# Single edits to a nanobody designed against a bacterial plasmid stabilisation system protein

Target sequence: MYLVELMPKAIKDLKNIPKPQARKIVDKIQVLENGLTGNIKKLTNFSPEYRLRIGNYRVLFEIEDHTILIYRVLHRKTAYTQR

Starting nanobody sequence: QVQLQESGGGLVQAGGSLRLSCTTSGRTRGPLAISWFRQAPGEEREFVGAIELIFGNTYYADSVKGRFTISRDNAKNTFYLQMNSLKTEDTAVYYCAAIVHLNYDPEERPSYWGQGTQVTVSS

Modelled complex:
């Protein structure tokens, strides 16, 4: 069982997404409270370490104890621009 | 982590209006909702209303619905409780509070609380 919390940048990311899509993304993120389910990948040499795929969007997150910290919600074309 | 400071309390006559402010500060995690609660002497803390910060939805207790309005300053981390048509039973210490996790109940105990501001409504 996880608490799911958002970093300020992730909240800002969601506000820039059309509301119907943002609501779908938030609903899918909320499911993580029940466990690490869905299309999740651990990213090598990347921070944040984890990515959840939701359609054309990527949710970048970390896990600290029982808390999931959502760092970004990015379109797939911009999700891995960290170089 | 989140710090909250209320202001704008005071003495007002019944039927009058008052606007409370809540300024948030903090670093690592953003609030997902800002709630207002109130507590009269000798009574339990009572939910007043909340604003959800992703989509902007607002929620109100039945006792204040239609009279109170929650809003935010788009440019700042400042939230308002506009209180209109005030009644003597609205007399209380008003608290703003922050919820930081998604699966919240706005009427449950929030994660962070302000110190409160006194509102007194005289007849």
């Amino acid at each position: 069982m996880y608490l799911v919390e958002l970093m300020p940048k992730a909240i800002k990311d969601l506000k820039n997404i059309p509301k119907p899509q943002a609501r779908k993304i938030v609903d899918k993120i909320q499911v993580l409270e029940n466990g690490l389910t869905g299309n999740i990948k651990k990213l090598t040499n990347f921070s944040p370490e984890y990515r959840l795929r939701i359609g054309n969007y990527r949710v970048l997150f970390e896990i600290e104890d029982h808390t999931i910290l959502i760092y970004r919600v990015l379109h797939r074309k911009t999700a891995y621009t960290q170089r | 982590q989140v710090q909250l400071q209320e202001s704008g309390g005071g003495l007002v006559q019944a039927g009058g209006s008052l606007r409370l402010s809540c300024t948030t500060s903090g670093r690592t995690r953003g609030p997902l909702a800002i709630s207002w609660f109130r507590q009269a002497p000798g009574e339990e803390r009572e939910f007043v209303g909340a604003i959800e910060l992703i989509f902007g939805n607002t929620y109100y207790a039945d006792s204040v619905k239609g009279r109170f309005t929650i809003s935010r300053d788009n440019a700042k981390n400042t939230f308002y409780l506009q209180m209109n048509s005030l009644k003597t039973e609205d007399t209380a210490v008003y608290y703003c509070a922050a919820i930081v996790h998604l699966n919240y109940d706005p009427e449950e105990r929030p994660s962070y609380w302000g110190q409160g501001t006194q509102v007194t409504v005289s007849s």

The target is a bacterial plasmid stabilisation system protein, and the binder is a nanobody (VHH) of 123 residues. Numbering is sequential along each chain and follows no antibody scheme. Every structure and outcome described here is a computational estimate, not a measurement.

The site on the target combines a strand running from Leu3 to Leu6, nearby Leu69, and helical residues between Pro8 and Glu33. In the starting model, all three of the nanobody's complementarity-determining regions (CDRs) reach it. In CDR1, Arg29 forms salt bridges with target Glu5 and Glu64, Gly30 shares a backbone hydrogen bond with target Leu6, and Leu32 rests against target Leu6 and Ile11. In CDR2, Ile54 and Phe55 lie on the helices. In CDR3, Leu102 pairs its backbone with target Val4, while Asn103 hydrogen bonds to target Gln30 and Glu33. Arg72 of the nanobody framework sits near another positive charge, target Lys15.

Each mutant carries one edit to the binder and is compared with the reference, the best design up to that point. The starting nanobody is the first reference.

## 1. Phenylalanine 55 to tyrosine

With phenylalanine 55 changed to tyrosine, the modelled complex appears far less stable than the reference. Phe55 in CDR2 lies against a helix at target Ala22, Arg23 and Val26, whereas the mutant cannot be placed reliably on the target. Tyrosine adds only a hydroxyl, which suggests that this largely nonpolar patch accepts extra length or polarity poorly. Phe55 stays.

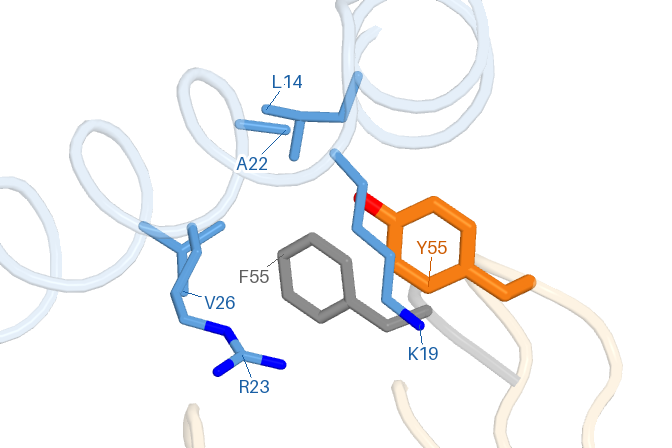
Phenylalanine 55 to tyrosine, with the old side chain in gray, the new one in orange, and target Leu14, Lys19, Ala22, Arg23 and Val26 in blue. Dashes in these pictures mark polar contacts in a single prediction; the description keeps to bonds found in a majority of the models.

## 2. Phenylalanine 55 to valine

Judged against the reference, phenylalanine 55 to valine greatly diminishes predicted binding. The ring that covers target Ala22, Arg23 and Val26 is gone, and again no dependable binding arrangement emerges. Valine is nonpolar but much shorter, so the patch seems to need a particular size and shape as well as hydrophobicity. The edit is dropped.

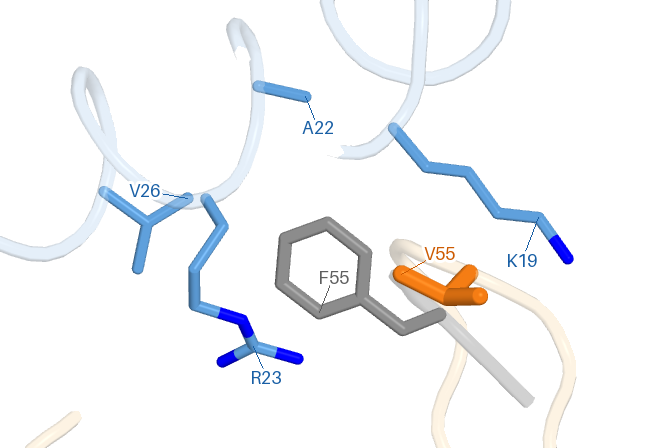
Phenylalanine 55 to valine, beside target Lys19, Ala22, Arg23 and Val26.

## 3. Glycine 30 to valine

The glycine 30 to valine mutant is predicted to bind less tightly than the reference. The new CDR1 side chain meets target Pro8 and Ile11, but the backbone hydrogen bond to target Leu6 disappears. Neighbouring binder Arg29 also loses its salt bridge with target Glu64 and its contact with target Leu69. Glycine can approach a strand closely and adopt unusual backbone angles, so a side chain here probably displaces the loop. Gly30 is retained.

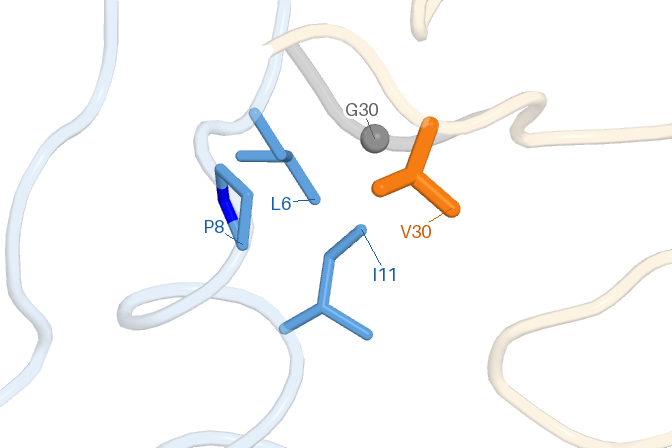
Glycine 30 to valine, with target Leu6, Pro8 and Ile11.

## 4. Valine 100 to threonine

Carrying valine 100 to threonine, the modelled complex appears more stable than the reference. Val100 in CDR3 only grazes target Val4, Glu5 and Leu6, whereas Thr100 hydrogen bonds to Glu5. Threonine keeps the branched shape of valine and replaces a methyl with a hydroxyl, so it likely gives the acidic residue a partner with little disturbance to the loop. This mutant becomes the reference.

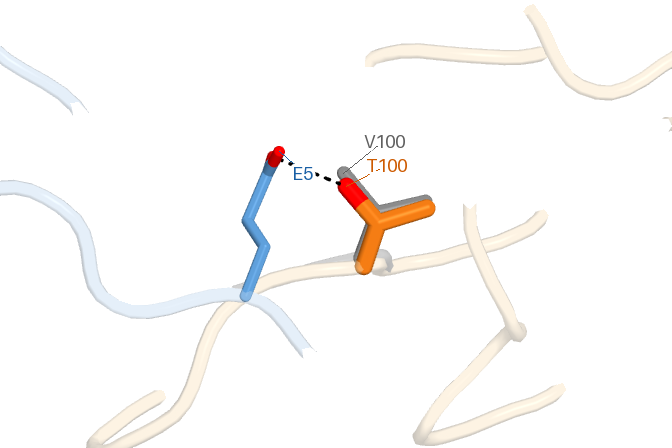
Valine 100 to threonine, next to target Glu5.

## 5. Isoleucine 54 to threonine

Relative to the reference, isoleucine 54 to threonine sharply reduces computed binding. Ile54 in CDR2 sits against target Leu14, and the mutant has no trustworthy placement from which to read new contacts. A plausible reason is that a shorter, polar side chain gives up hydrophobic contact, while a leucine side chain offers its hydroxyl nothing to bond with. Ile54 stays.

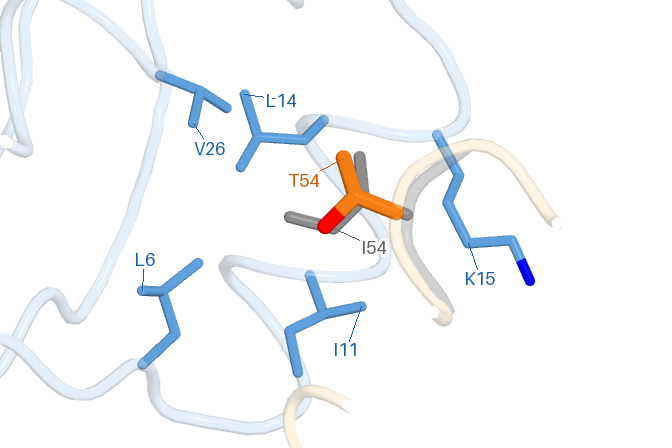
Isoleucine 54 to threonine, with the mutant laid onto the reference pose among target Leu6, Ile11, Leu14, Lys15 and Val26.

## 6. Threonine 28 to glutamine

The threonine 28 to glutamine mutant is expected to bind about as tightly as the reference. Both side chains merely brush target Met7. This CDR1 position appears to lie at the rim of the interface, where the longer amide finds no new partner. The reference is unchanged.

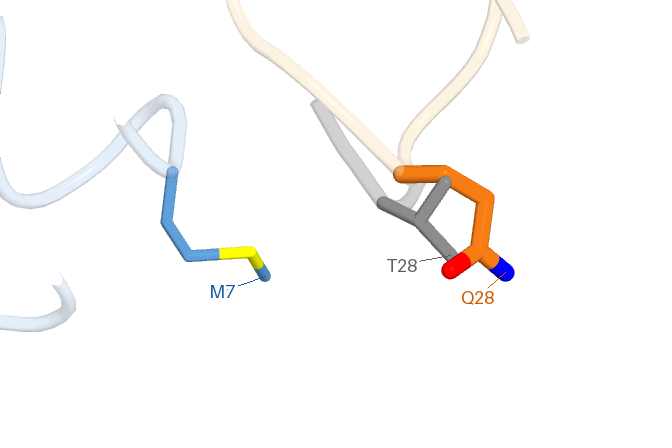
Threonine 28 to glutamine, near target Met7.

## 7. Leucine 102 to valine

With leucine 102 changed to valine, the computed complex appears more stable than the reference. This CDR3 residue keeps its backbone hydrogen bond to target Val4 and still lies against target Val4 and Gln30. It gives up contact with target Leu6 and Ile29 and picks up target Glu33. That exchange does not by itself explain the gain, although valine favors extended backbones and may support the pairing with the strand. The edit joins Thr100 in the new reference.

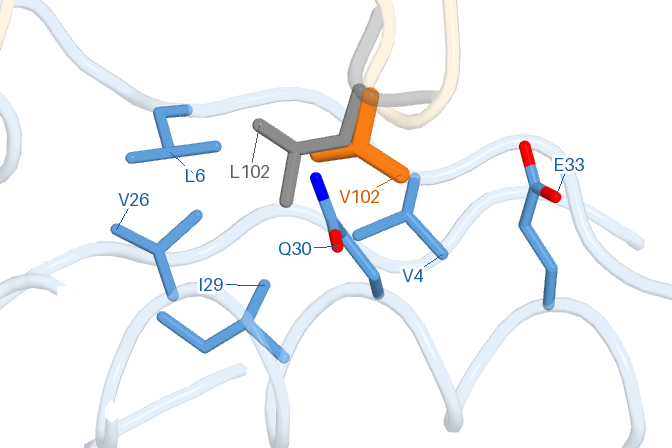
Leucine 102 to valine, among target Val4, Leu6, Val26, Ile29, Gln30 and Glu33.

## 8. Threonine 28 to serine

Compared with the reference, threonine 28 to serine confers essentially no change in predicted binding. In this reference, Thr28 has glancing contact with target Met7, Pro8 and Leu69, and serine keeps that with Met7 and Pro8. As with glutamine, the side chain seems too peripheral to matter much. Thr28 remains.

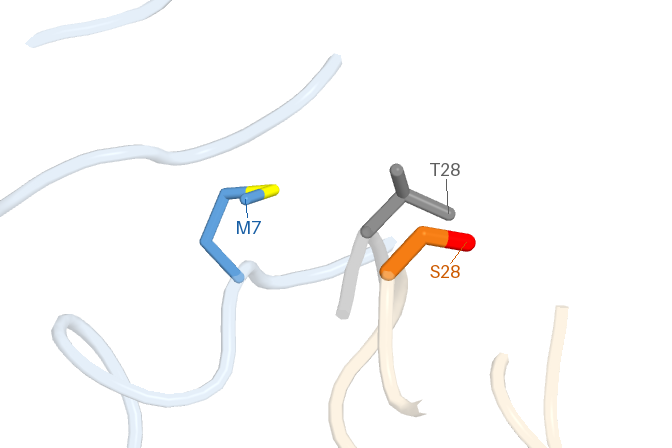
Threonine 28 to serine, near target Met7.

## 9. Leucine 53 to glutamate

The leucine 53 to glutamate mutant is predicted to bind more tightly than the reference. Leu53 in CDR2 hardly reaches target Lys15, while Glu53 forms a salt bridge with it. The new charge pair is the likely source of the gain, and it may also offset repulsion between that lysine and binder Arg72. The reference now carries Glu53 along with Thr100 and Val102.

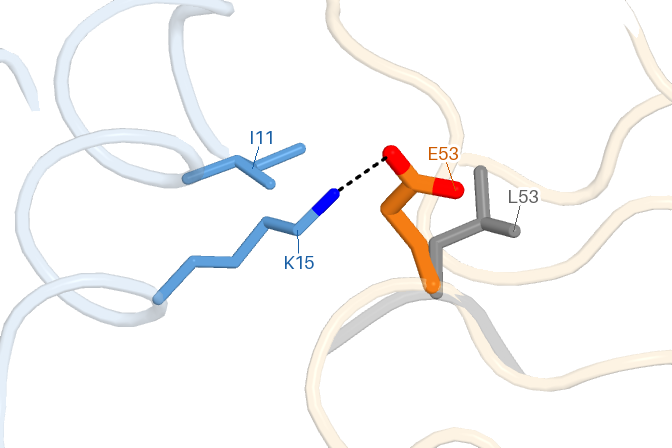
Leucine 53 to glutamate, with target Ile11 and Lys15.

## 10. Proline 31 to asparagine

Carrying proline 31 to asparagine, the modelled complex appears less stable than the reference. Either residue makes only marginal contact with target Ile11, so the contacts do not account for the loss. Proline restricts the backbone and may help hold CDR1 in shape between binder Gly30 and Leu32, which both engage the target. The edit is not kept.

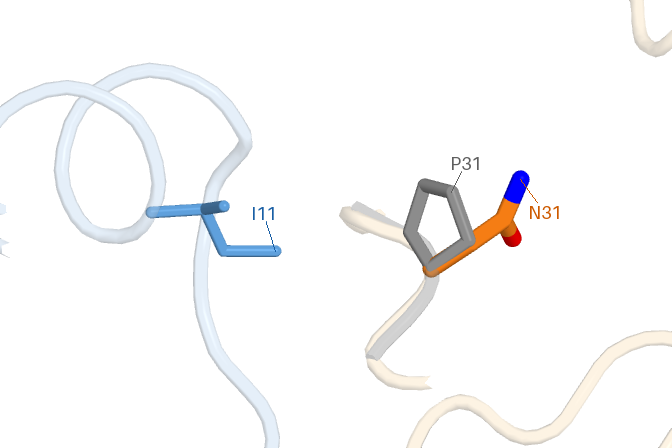
Proline 31 to asparagine, beside target Ile11.

## 11. Phenylalanine 55 to aspartate

Judged against the reference, phenylalanine 55 to aspartate causes a large fall in predicted binding. The aromatic contact with target Ala22, Arg23 and Val26 is removed, and the binder's position on the target becomes uncertain. Although target Lys19 and Arg23 offer positive charges nearby, a small acid apparently cannot replace the ring. Together with tyrosine and valine, this points to a closely fitted nonpolar contact. Phe55 stays.

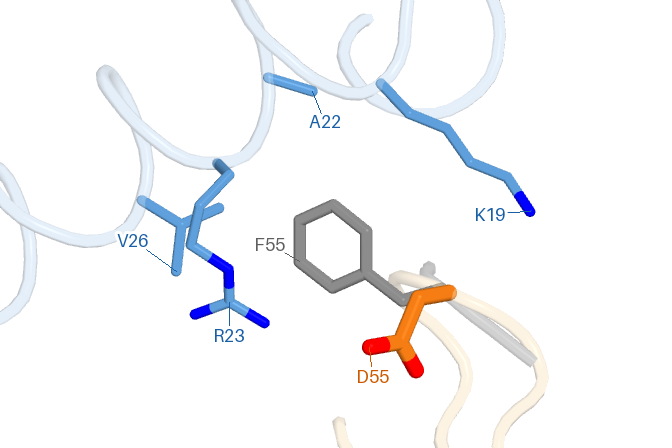
Phenylalanine 55 to aspartate, with the mutant laid onto the reference pose beside target Lys19, Ala22, Arg23 and Val26.

## 12. Histidine 101 to valine

The histidine 101 to valine mutant is expected to bind less tightly than the reference. Both residues at this CDR3 position rest on target Leu3, and binder Asn103 even gains a hydrogen bond to target Gln30, so the contacts leave the result unexplained. The flat histidine ring may simply cover the leucine better. His101 is retained.

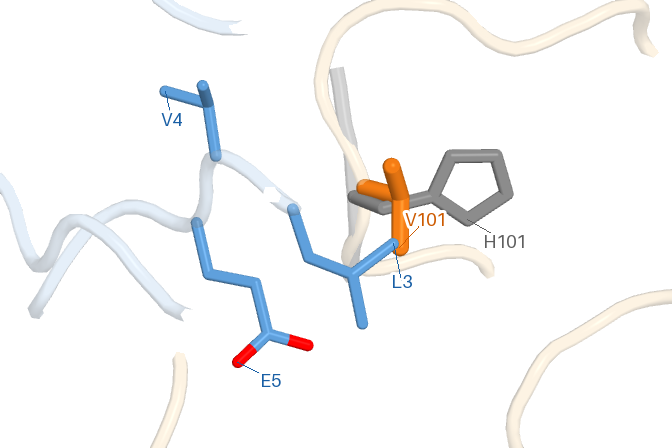
Histidine 101 to valine, along target Leu3, Val4 and Glu5.

## 13. Arginine 27 to tyrosine

With arginine 27 changed to tyrosine, the modelled complex appears about as stable as the reference. Arg27 in CDR1 only skims target Pro8, and tyrosine is similarly remote from target Met7 and Pro8. Neither the charge nor the ring seems close enough to contribute. The edit is not carried forward.

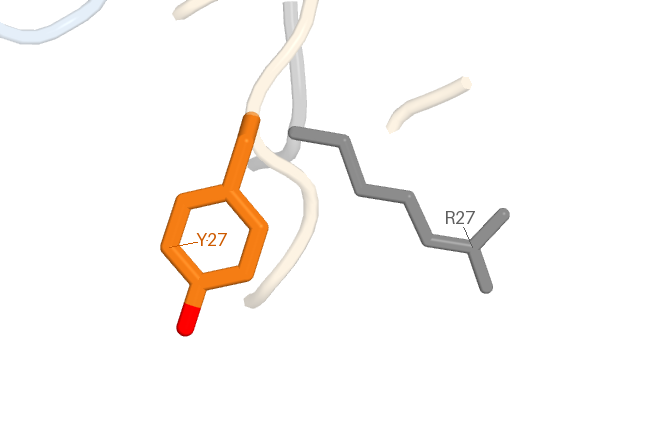
Arginine 27 to tyrosine, with no target residue close enough to be drawn.

## 14. Arginine 29 to tyrosine

Relative to the reference, arginine 29 to tyrosine diminishes computed binding. Tyrosine preserves this CDR1 residue's packing against target Glu5 and Leu69 but cannot make its salbridge-forming charge pair with Glu5. Because the packing survives, the lost positive charge is the probable cause. Arg29 stays.

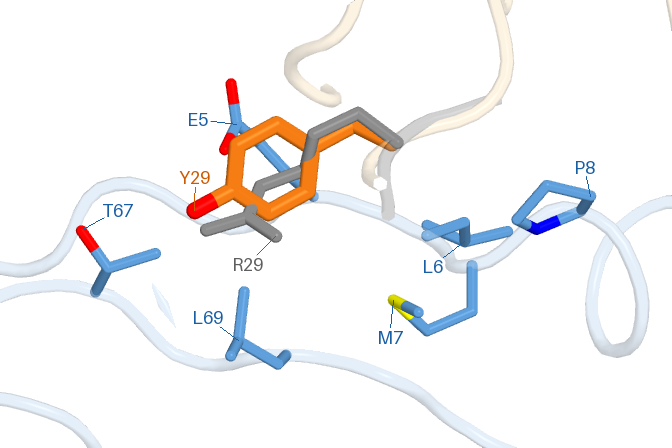
Arginine 29 to tyrosine, with target Glu5, Leu6, Met7, Pro8, Thr67 and Leu69.

## 15. Glycine 30 to tyrosine

The glycine 30 to tyrosine mutant is predicted to bind far less tightly than the reference. Like valine, tyrosine gains contact with target Pro8 and Ile11 and loses the backbone hydrogen bond to target Leu6. Both results suggest that added side-chain contact cannot repay the loss of a close backbone approach, and the bulkier ring may disturb the loop more. Gly30 remains.

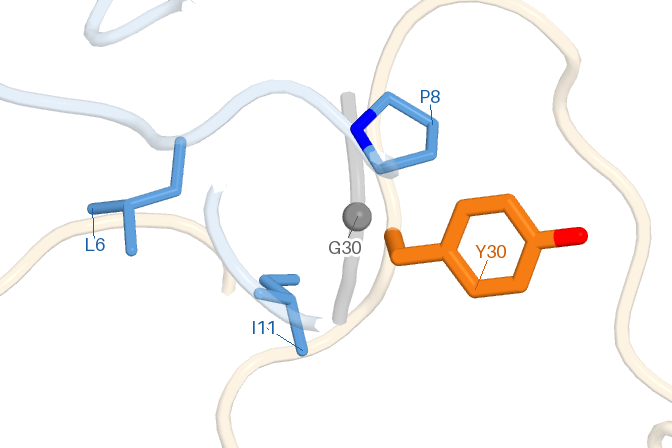
Glycine 30 to tyrosine, with target Leu6, Pro8 and Ile11.

## 16. Asparagine 103 to arginine

Carrying asparagine 103 to arginine, the computed complex appears less stable than the reference. Asn103 in CDR3 lies against target Gln30 and Glu33, hydrogen bonding to Glu33 and to the backbone of Gln30. Arginine trades these bonds for a salt bridge with Glu33 and no longer rests on Gln30. Elsewhere, binder Val102 gains a backbone hydrogen bond to target Gln30, while binder Leu32 loses contact with target Leu6. The long side chain may shift the binder enough to outweigh the new charge pair. The edit is dropped.

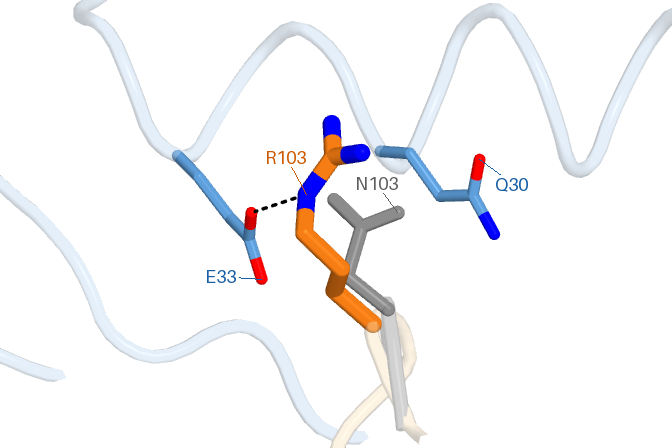
Asparagine 103 to arginine, beside target Gln30 and Glu33.

## The best design and what the target favors

The best design is mutant 9, which combines leucine 53 to glutamate, valine 100 to threonine and leucine 102 to valine. Its predicted binding is far better than that of the starting nanobody, and its interface is modelled with confidence.

Final nanobody sequence: QVQLQESGGGLVQAGGSLRLSCTTSGRTRGPLAISWFRQAPGEEREFVGAIEEIFGNTYYADSVKGRFTISRDNAKNTFYLQMNSLKTEDTAVYYCAAITHVNYDPEERPSYWGQGTQVTVSS

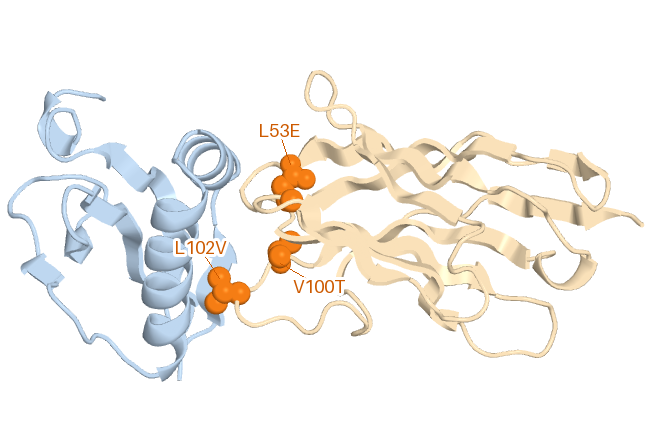
The whole final complex, with the target in pale blue, the binder in pale orange and the side chains that differ from the start as orange spheres.

The predictions favor a binder that pairs its backbone with the target strand, through Gly30 at target Leu6 and residue 102 at target Val4, where valine does better than leucine. They also favor nonpolar side chains on the adjoining surface: binder Phe55 on target Ala22, Arg23 and Val26, Ile54 on target Leu14, and the untested Leu32 on target Leu6 and Ile11.

Around this core, the models prefer polar groups matched to their partners. Binder Arg29 and Thr100 offer a positive charge and a hydroxyl to target Glu5, Glu53 offers an acid to target Lys15, and Asn103 offers a compact amide to target Gln30 and Glu33. Two of the three gains come from giving a loosely engaged nonpolar position a polar group suited to a nearby target charge. Binder Pro31 and His101 are preferred to the replacements tried, for less clear reasons, while the edits at positions 27 and 28 make little difference.

The predictions weigh most heavily against replacing Phe55, making position 54 small and polar, or adding bulk at Gly30. They also disfavor removing the charge at position 29 and exchanging the hydrogen bonds of Asn103 for an arginine salt bridge.